Minibinder design against a Telluria GIN domain protein

A methionine lies on a glycine-rich stretch of strands in the target, a putative auto-transporter adhesin head GIN domain-containing protein from the Telluria group. The site around it mixes hydrophobic and charged side chains and is bordered by a polar loop.

Target sequence: MRPALSRTLACSLLLSTLFAAPAHGAEDARQLGAFRAIAIRGPINIEVRAGQAQSVKVVGRPEFIGKVLTSVKADELKIDYAEKNNASVKDGDKIVITVPSLVKCVVEGAGQVVIDNVKEERLDLQFEGAGRMEAKGSAKWLRLKARGVGEVTTEHLKAERADVNFEGIGDVKVHASQTLNAVVRGMGSLTYFGKPKSLNKSVSGIGNVTAGD

Starting binder sequence: SEEEERERIFEEKVEKLKKYFDEYAVAYKRGASPEELSAIRKKIEDTVIEAFESGVIDKGKEVAEELYRERFE

Computed backbone of the complex, before any changes:
Amino acid sequence: MRPALSRTLACSLLLSTLFAAPAHGAEDARQLGAFRAIAIRGPINIEVRAGQAQSVKVVGRPEFIGKVLTSVKADELKIDYAEKNNASVKDGDKIVITVPSLVKCVVEGAGQVVIDNVKEERLDLQFEGAGRMEAKGSAKWLRLKARGVGEVTTEHLKAERADVNFEGIGDVKVHASQTLNAVVRGMGSLTYFGKPKSLNKSVSGIGNVTAGD
Amino acid sequence: SEEEERERIFEEKVEKLKKYFDEYAVAYKRGASPEELSAIRKKIEDTVIEAFESGVIDKGKEVAEELYRERFE
């Protein structure tokens, strides 16, 4: 208790220094205008939960937090990563977002993207790069475009109509109860659930489209 | 150095990718089950994703796409 609590001037300074963050963990809350869409560029892990009051928190090492640029324009949160050359994704570096409603998420880069509790008429998901994306909830019309290497699972995102385009190497799981339109190119495998009444598929390369239920 | 370690990790990932693509090609040609092919494909996915996480943006993806083209196009 020596240095932190015994002096008025030292308490101000020591309070700042006494909050030693874990080796890799700090947090910066971003105060931003309202948004319903997210666009991300860079090697960033993202967690999004819909149906809650808006909050955007950048979590991780101070150098990661300092490189994450956030702004809102025209109902879209834009997240960019300020780097000169190569960038890396480290354990514990992530962006945690809550938002009342989410209608679109576009990711260019690398990392893991988790989107929970969507409830929308239409949801547009796009991923280009390498990584994993998961989305859960419901959307009457899901449009999913993914290009690159990785896994996309919207198995627990209940959709009536799903339009899916996957180009690359990886696996896609999707749910559709009425209509599934699926295009798979390259070395991809799409597994669909929900026993859609209408199924249109186009597979090229060495991929497949199969029912999981 | 950090650069030297990054290069060593990348080279290791590239060698793993070559091995897994060769494994996939052999399994594919002999008519392996969808489950076996999926397991090998997941190794390729994990390797590429790990390369990005080690700070080599796009290079791991580019290598995997080239290996795909060399073997299957």
């Amino acid at each position: 208790m020596r240095p932190a609590l015994s002096r008025t001037l030292a308490c101000s300074l020591l309070l700042s220094t006494l909050f030693a963050a874990p080796a890799h963990g700090a947090e910066d809350a971003r105060q931003l205008g309202a948004f319903r869409a997210i666009a991300i560029r860079g090697p960033i892990n993202i967690e999004v939960r819909a149906g809650q009051a808006q909050s955007v928190k950048v979590v991780g090492r101070p150098e990661f937090i300092g490189k994450v640029l956030t702004s809102v324009k025209a109902d879209e949160l834009k997240i960019d990563y300020a780097e000169k050359n190569n960038a890396s994704v480290k354990d514990g570096d992530k962006i945690v977002i809550t938002v009342p409603s989410l209608v679109k998420c576009v990711v260019e880069g690398a990392g893991q993207v988790v989107i929970d509790n969507v409830k929308e008429e239409r949801l547009d998901l796009q991923f280009e790069g390498a990584g994993r994306m998961e989305a859960k909830g419901s959307a009457k019309w899901l449009r999913l475009k993914a290009r690159g290497v990785g896994e996309v699972t919207t198995e627990h995102l209940k959709a009536e109509r799903a339009d899916v385009n996957f180009e690359g190497i990886g696996d896609v799981k999707v749910h559709a109860s009425q209509t599934l339109n699926a295009v798979v190119r390259g070395m991809g495998s799409l597994t669909y659930f929900g026993k859609p009444k209408s199924l249109n598929k186009s597979v090229s390369g060495i991929g497949n489209v199969t029912a999981g239920d | 150095s950090e650069e030297e370690e990054r290069e060593r990790i990348f080279e290791e990932k590239v060698e793993k990718l070559k091995k897994y693509f060769d494994e996939y090609a052999v399994a594919y040609k002999r008519g392996a089950s969808p489950e076996e092919l999926s397991a090998i494909r997941k190794k390729i996915e994990d390797t590429v994703i790990e390369a990005f996480e080690s700070g080599v943006i796009d290079k791991g993806k580019e290598v995997a796409e080239e290996l795909y083209r060399e073997r299957f196009e």

The binder has 73 residues in three helices. Its Phe21, Tyr24, Tyr28, Tyr68 and Phe72 gather around that methionine, target Met187, and nearby Ile206, while its second helix crosses the strands. All structures here are computed, as is every verdict on whether a mutation strengthens, weakens or maintains binding. Each trial is made from, and compared with, the best design so far, and its mutations carry forward only if it ranks higher.

The first trial, G55H in helix 3, ranks lower. Binder Gly55 grazes target Asn86, Ala87 and Ser88, and with histidine there the complex cannot be modelled reliably. The ring may fit poorly against this loop.

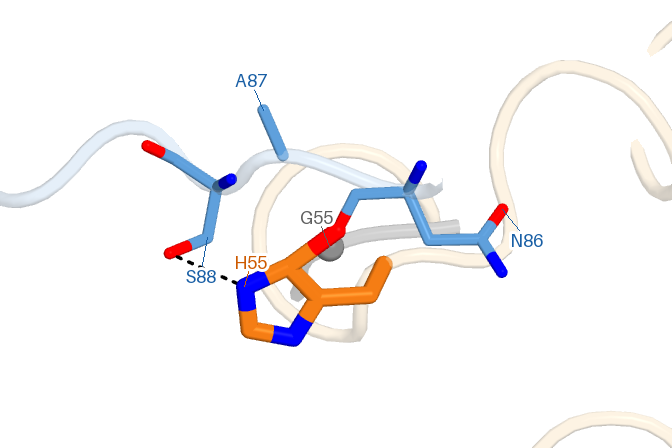
G55H beside target Asn86, Ala87 and Ser88, with the old side chain gray, the new one orange and target residues blue. These views use one predicted model apiece and draw its polar contacts as dashes; the text follows the consensus of the predictions, so the two can differ.

F52Y, in the binder loop after helix 2, has a positive predicted effect and is kept. Both rings rest on target Ala110 and Ala130, so the contacts do not show what the hydroxyl adds.

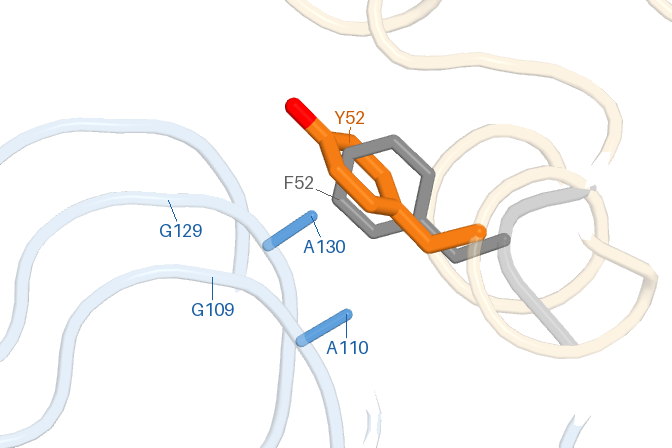
F52Y with target Ala110 and Ala130.

With E65L in helix 3, the design ranks lower. The glutamate has no lasting target contact, whereas leucine reaches target Ile169. That hydrophobic pairing looks reasonable and leaves the decline unexplained.

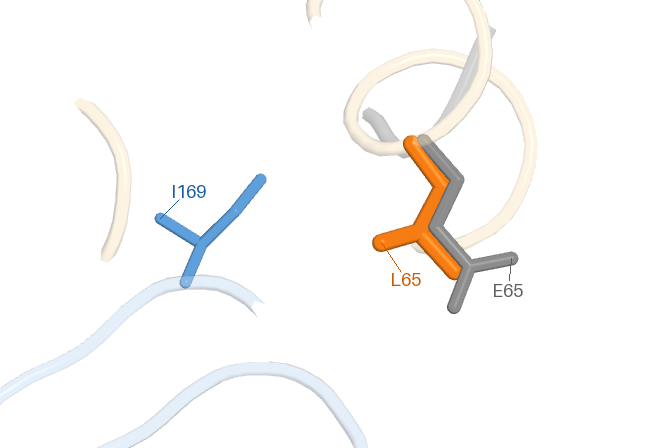
E65L with target Ile169.

K59R, also in helix 3, leaves the ranking about level. The charge is conserved, and neither side chain engages the target steadily.

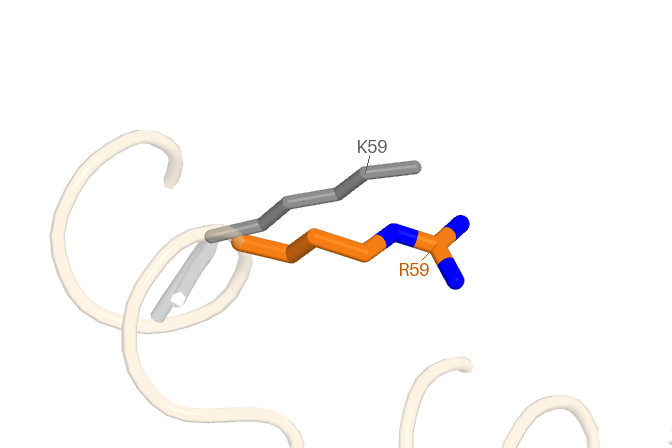
K59R, with no target residue near enough to draw.

Combining S54A, G55L and Y68H in helix 3 has a strongly negative predicted effect. Beforehand, binder Ser54 and Gly55 brush the target's polar loop, and Tyr68 lies against target Gly186, Met187 and Ile206. The variant has no dependable placement. Crowding at the loop or poorer cover of the hydrophobic patch could be responsible, but the mutations cannot be separated.

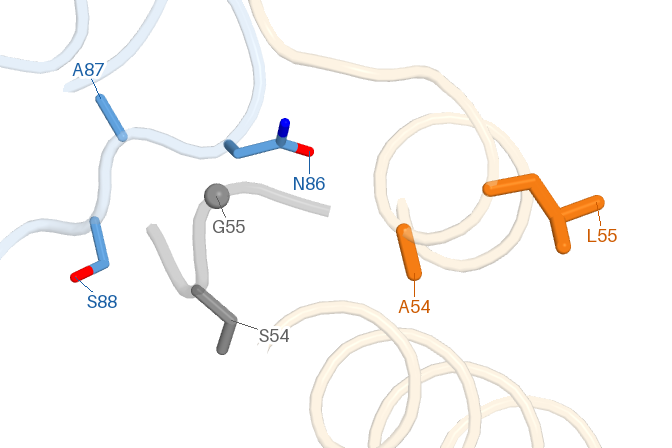
G55L and S54A laid onto the earlier design's pose, with target Asn86, Ala87 and Ser88.

E45V in helix 2 ranks far higher and carries forward. The glutamate hydrogen-bonds to the backbone of target Asp171, but it lies on Val149, Gly150 and Gly170 with its charge close to the acidic Glu151 and Asp171. Valine stays on target Val149 and Gly150 and adds Ile169. Replacing charge repulsion with nonpolar packing probably outweighs losing both the hydrogen bond and a contact between binder Arg6 and target Asn86.

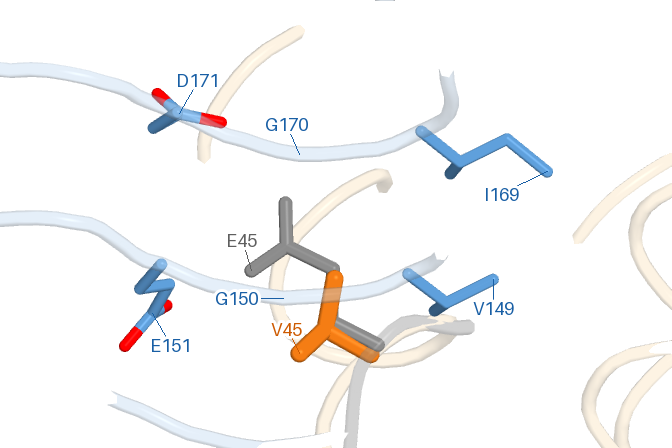
E45V among target Val149, Gly150, Glu151, Ile169 and Asp171.

The predicted effect of A51G in the binder loop is positive, so it too is kept. Neither residue holds a target contact. Glycine may let the loop settle differently, though this is only an inference.

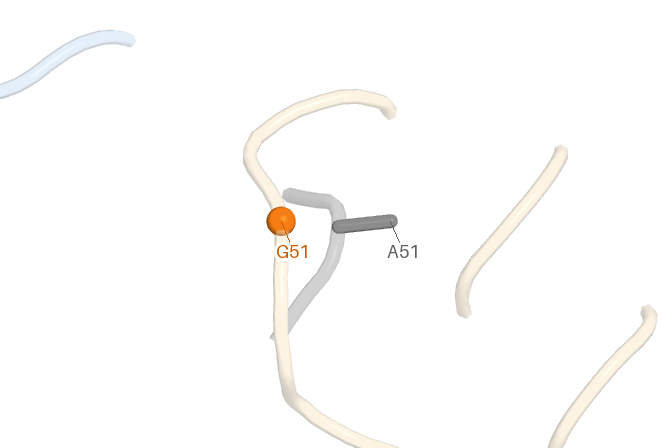
A51G, with no target residue within drawing range.

V45N ranks lower. Asparagine remains on target Val149 and Gly150 and hydrogen-bonds to the Gly150 backbone, while binder Arg41 gains a bond to the backbone of target Gly170. The contact with target Ile169 disappears, however, suggesting that this spot suits nonpolar packing better than added hydrogen bonds.

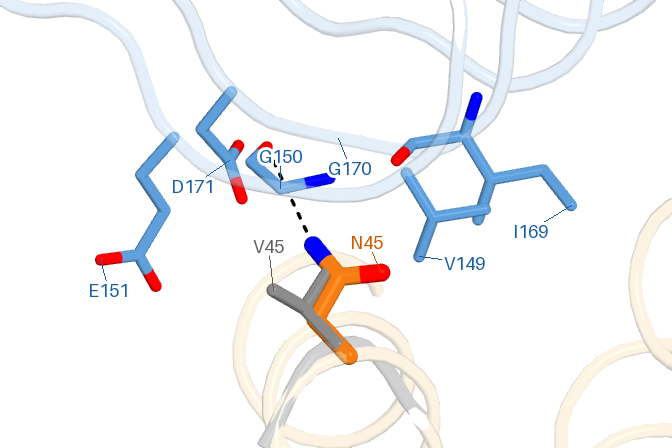
V45N with target Val149, Gly150 and Ile169.

For F21A in helix 1, the predicted effect is strongly negative. Alanine cannot reach target Met187 as the phenylalanine does, and binder Arg41 loses its packing there too. Farther away, binder Tyr52 gives up a backbone hydrogen bond that it has by now formed with target Val89, and returns to Ala110 and Ala130. The phenylalanine seems to support the interface well beyond its own contact.

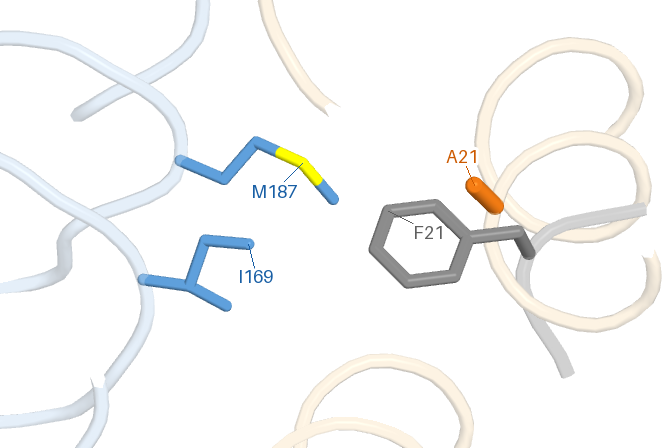
F21A with target Ile169 and Met187.

D46W in helix 2 makes little difference to the ranking. A salt bridge to target Arg132 gives way to tryptophan packing against the same arginine, plausibly an even trade.

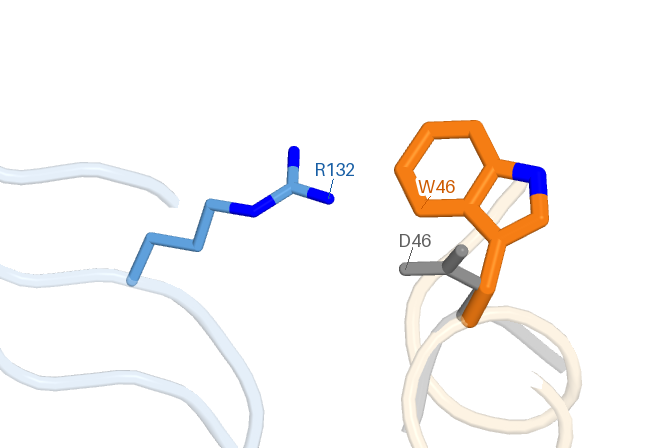
D46W with target Arg132.

Together, F21Y, S54H and F72K rank far lower. The binder shifts, and its residue 21 leaves target Met187. Binder Ser54 had touched target Pro43 and hydrogen-bonded to the Ala87 backbone, whereas histidine only skims Ser88. Lysine at binder position 72 exchanges packing on target Ile206 for a place near the like-charged Arg185. Any of these changes could contribute.

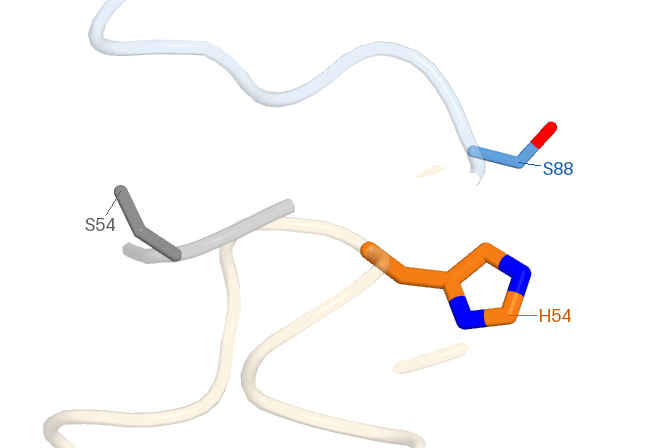
S54H near target Ser88, with the old binder laid onto the new pose.

A trial of Y28W, S54M and K61I has a negative predicted effect. Binder residue 28 still meets target Ile206, and residue 61 still meets target Gly129, Ala130 and Val149. Methionine loses the serine's hold on target Pro43 and Ala87, and binder Tyr52 loses its backbone bond to target Val89. This points toward position 54 without isolating it.

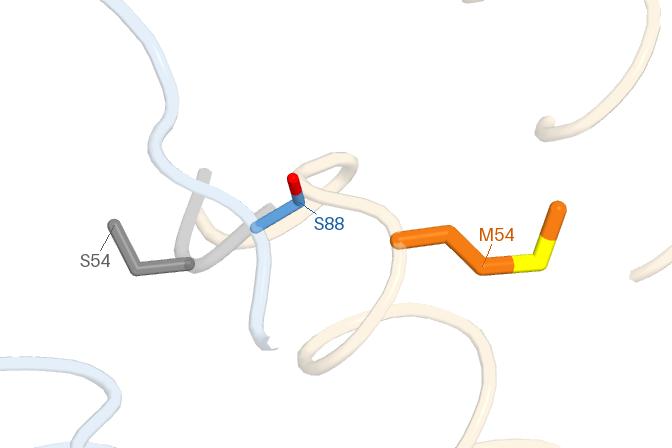
S54M near target Ser88, with the old binder superimposed on the new pose.

The design with S38R, R41Q and G55I ranks about the same. In helix 2, binder Ser38 and Arg41 give up a hydrogen bond and a salt bridge to target Asp171. In return, the new arginine reaches target Ser189 and Thr210, and the glutamine bonds to the backbones of target Gly170 and Met187. Binder Ile55 settles against target Asn86, so a larger residue can fit there, at least in this combination. Gains and losses may cancel.

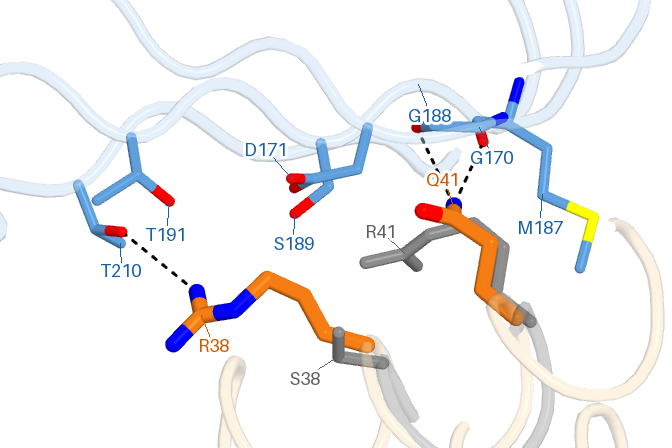
R41Q and S38R with target Gly170, Asp171, Met187, Ser189 and Thr210.

E53A, D58L and F72W together rank higher, and all three are kept. In helix 3, leucine packs against target Ala110, which the aspartate hardly reached, and tryptophan keeps a ring on target Ile206. Binder Ala53 only brushes target Ala87 and Ser88, while binder Arg6 gains hydrogen bonds to target Asn86 and Ser88. Fuller hydrophobic cover is a plausible reason, though no single mutation can take the credit.

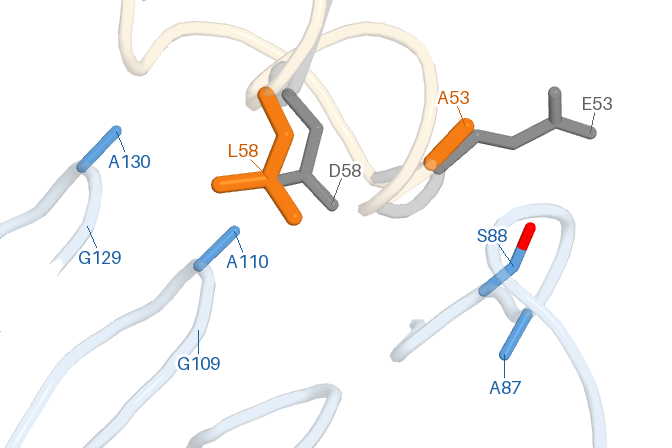
D58L and E53A with target Ala87, Ser88 and Ala110.

Y24R in helix 1 ranks far lower. Tyrosine spans target Met187 and Ile206, but arginine touches only Met187. Binder Tyr28 also comes off target Ile206, and binder Arg6 loses its bonds to the polar loop. A flexible, charged side chain appears to be a poor substitute for a ring on this patch.

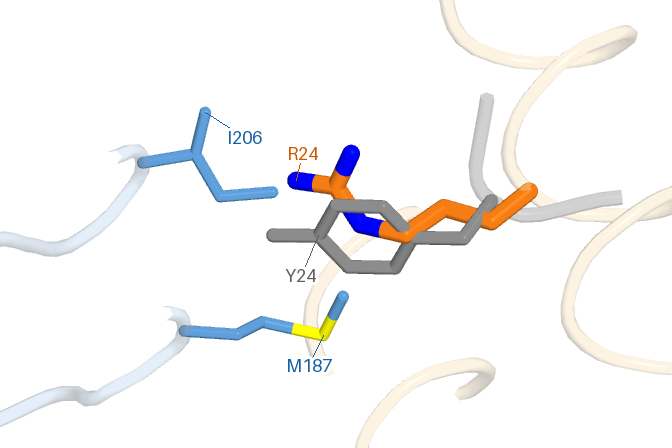
Y24R with target Met187 and Ile206.

The predicted effect of I49W, A53F and A64V is strongly negative. In helix 2, residue 49 keeps target Gly131 and Arg132 but trades Ala130 for Gly111 and Gln112. Binder Phe53 meets the charged target Lys90 and Asp91, and binder Val64 presses on target Val149 and Ile169. Meanwhile binder Val45 loses target Ile169, and binder Arg6 loses its hydrogen bonds. The combined bulk may displace better contacts than it creates.

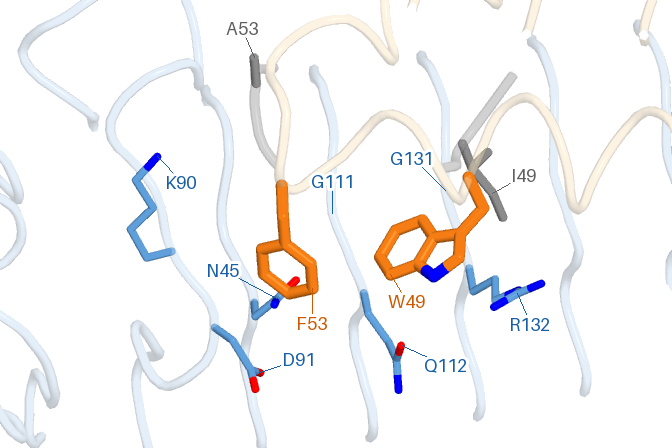
I49W and A53F with target Lys90, Asp91, Gln112 and Arg132.

A53V is about neutral in its predicted effect. Like alanine, valine only skirts the target's polar loop, and the loss of binder Arg6's bond to target Ser88 has no evident cost.

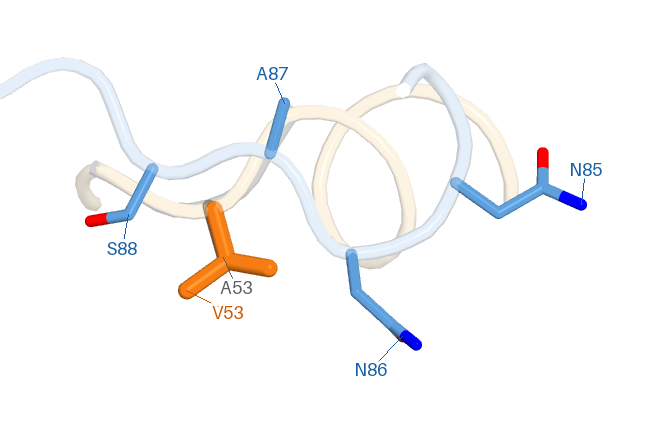
A53V with target Asn85, Asn86, Ala87 and Ser88.

With Y52K, the ranking hardly moves. Tyrosine lies along target Val89, Lys90 and Asp91 and hydrogen-bonds to Asp91. Lysine preserves the backbone bond to target Val89 and forms a salt bridge with Asp91, which may make up for the lost ring packing.

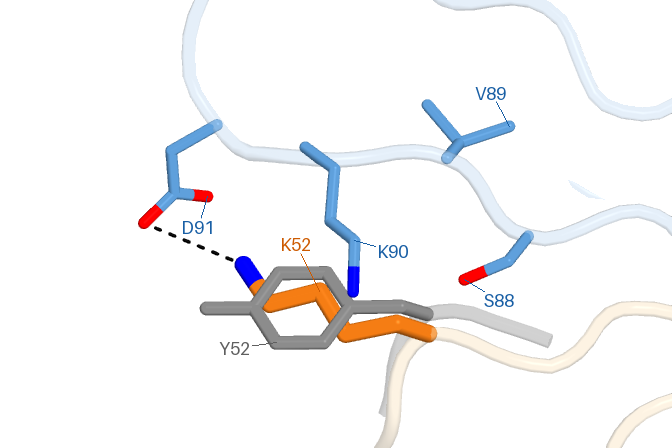
Y52K with target Val89, Lys90 and Asp91.

The best design overall carries E45V, A51G, F52Y, E53A, D58L and F72W. It ranks far higher than the start, and its interface is predicted with confidence.

Final binder sequence: SEEEERERIFEEKVEKLKKYFDEYAVAYKRGASPEELSAIRKKIVDTVIEGYASGVILKGKEVAEELYRERWE

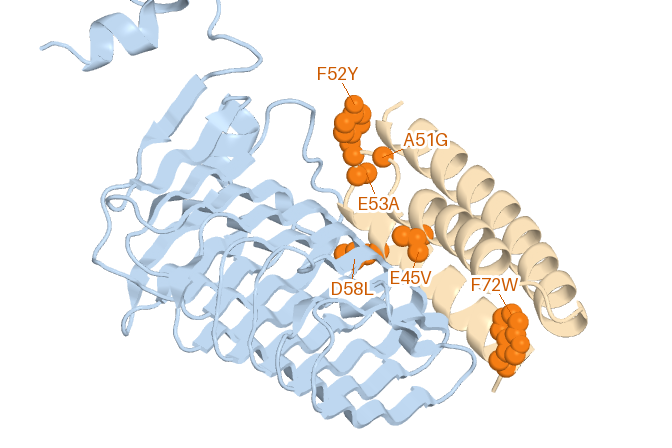
The final complex, with the target pale blue, the binder pale orange and side chains that differ from the start as orange spheres.

The predictions favor an aromatic cover over target Met187 and Ile206, supplied by binder positions 21, 24, 28, 68 and 72. The evidence is clearest for Phe21 and Tyr24, where alanine and arginine respectively are very costly. At binder position 45 they favor a compact nonpolar residue that reaches target Ile169, over either an amide or an acid beside target Glu151 and Asp171. Binder Leu58 against target Ala110 fits the same pattern, though it was tested only in combination.

Near the target's polar loop, the favored binder has Gly51, a tyrosine or lysine at 52 whose backbone pairs with target Val89, a small residue at 53, and Ser54 bonded to target Ala87. Binder positions 46 and 59 tolerate the replacements tried. The predictions argue against His55 and Leu65 in the binder and, less certainly, against replacing Ser54 or enlarging positions 49, 53 and 64 together.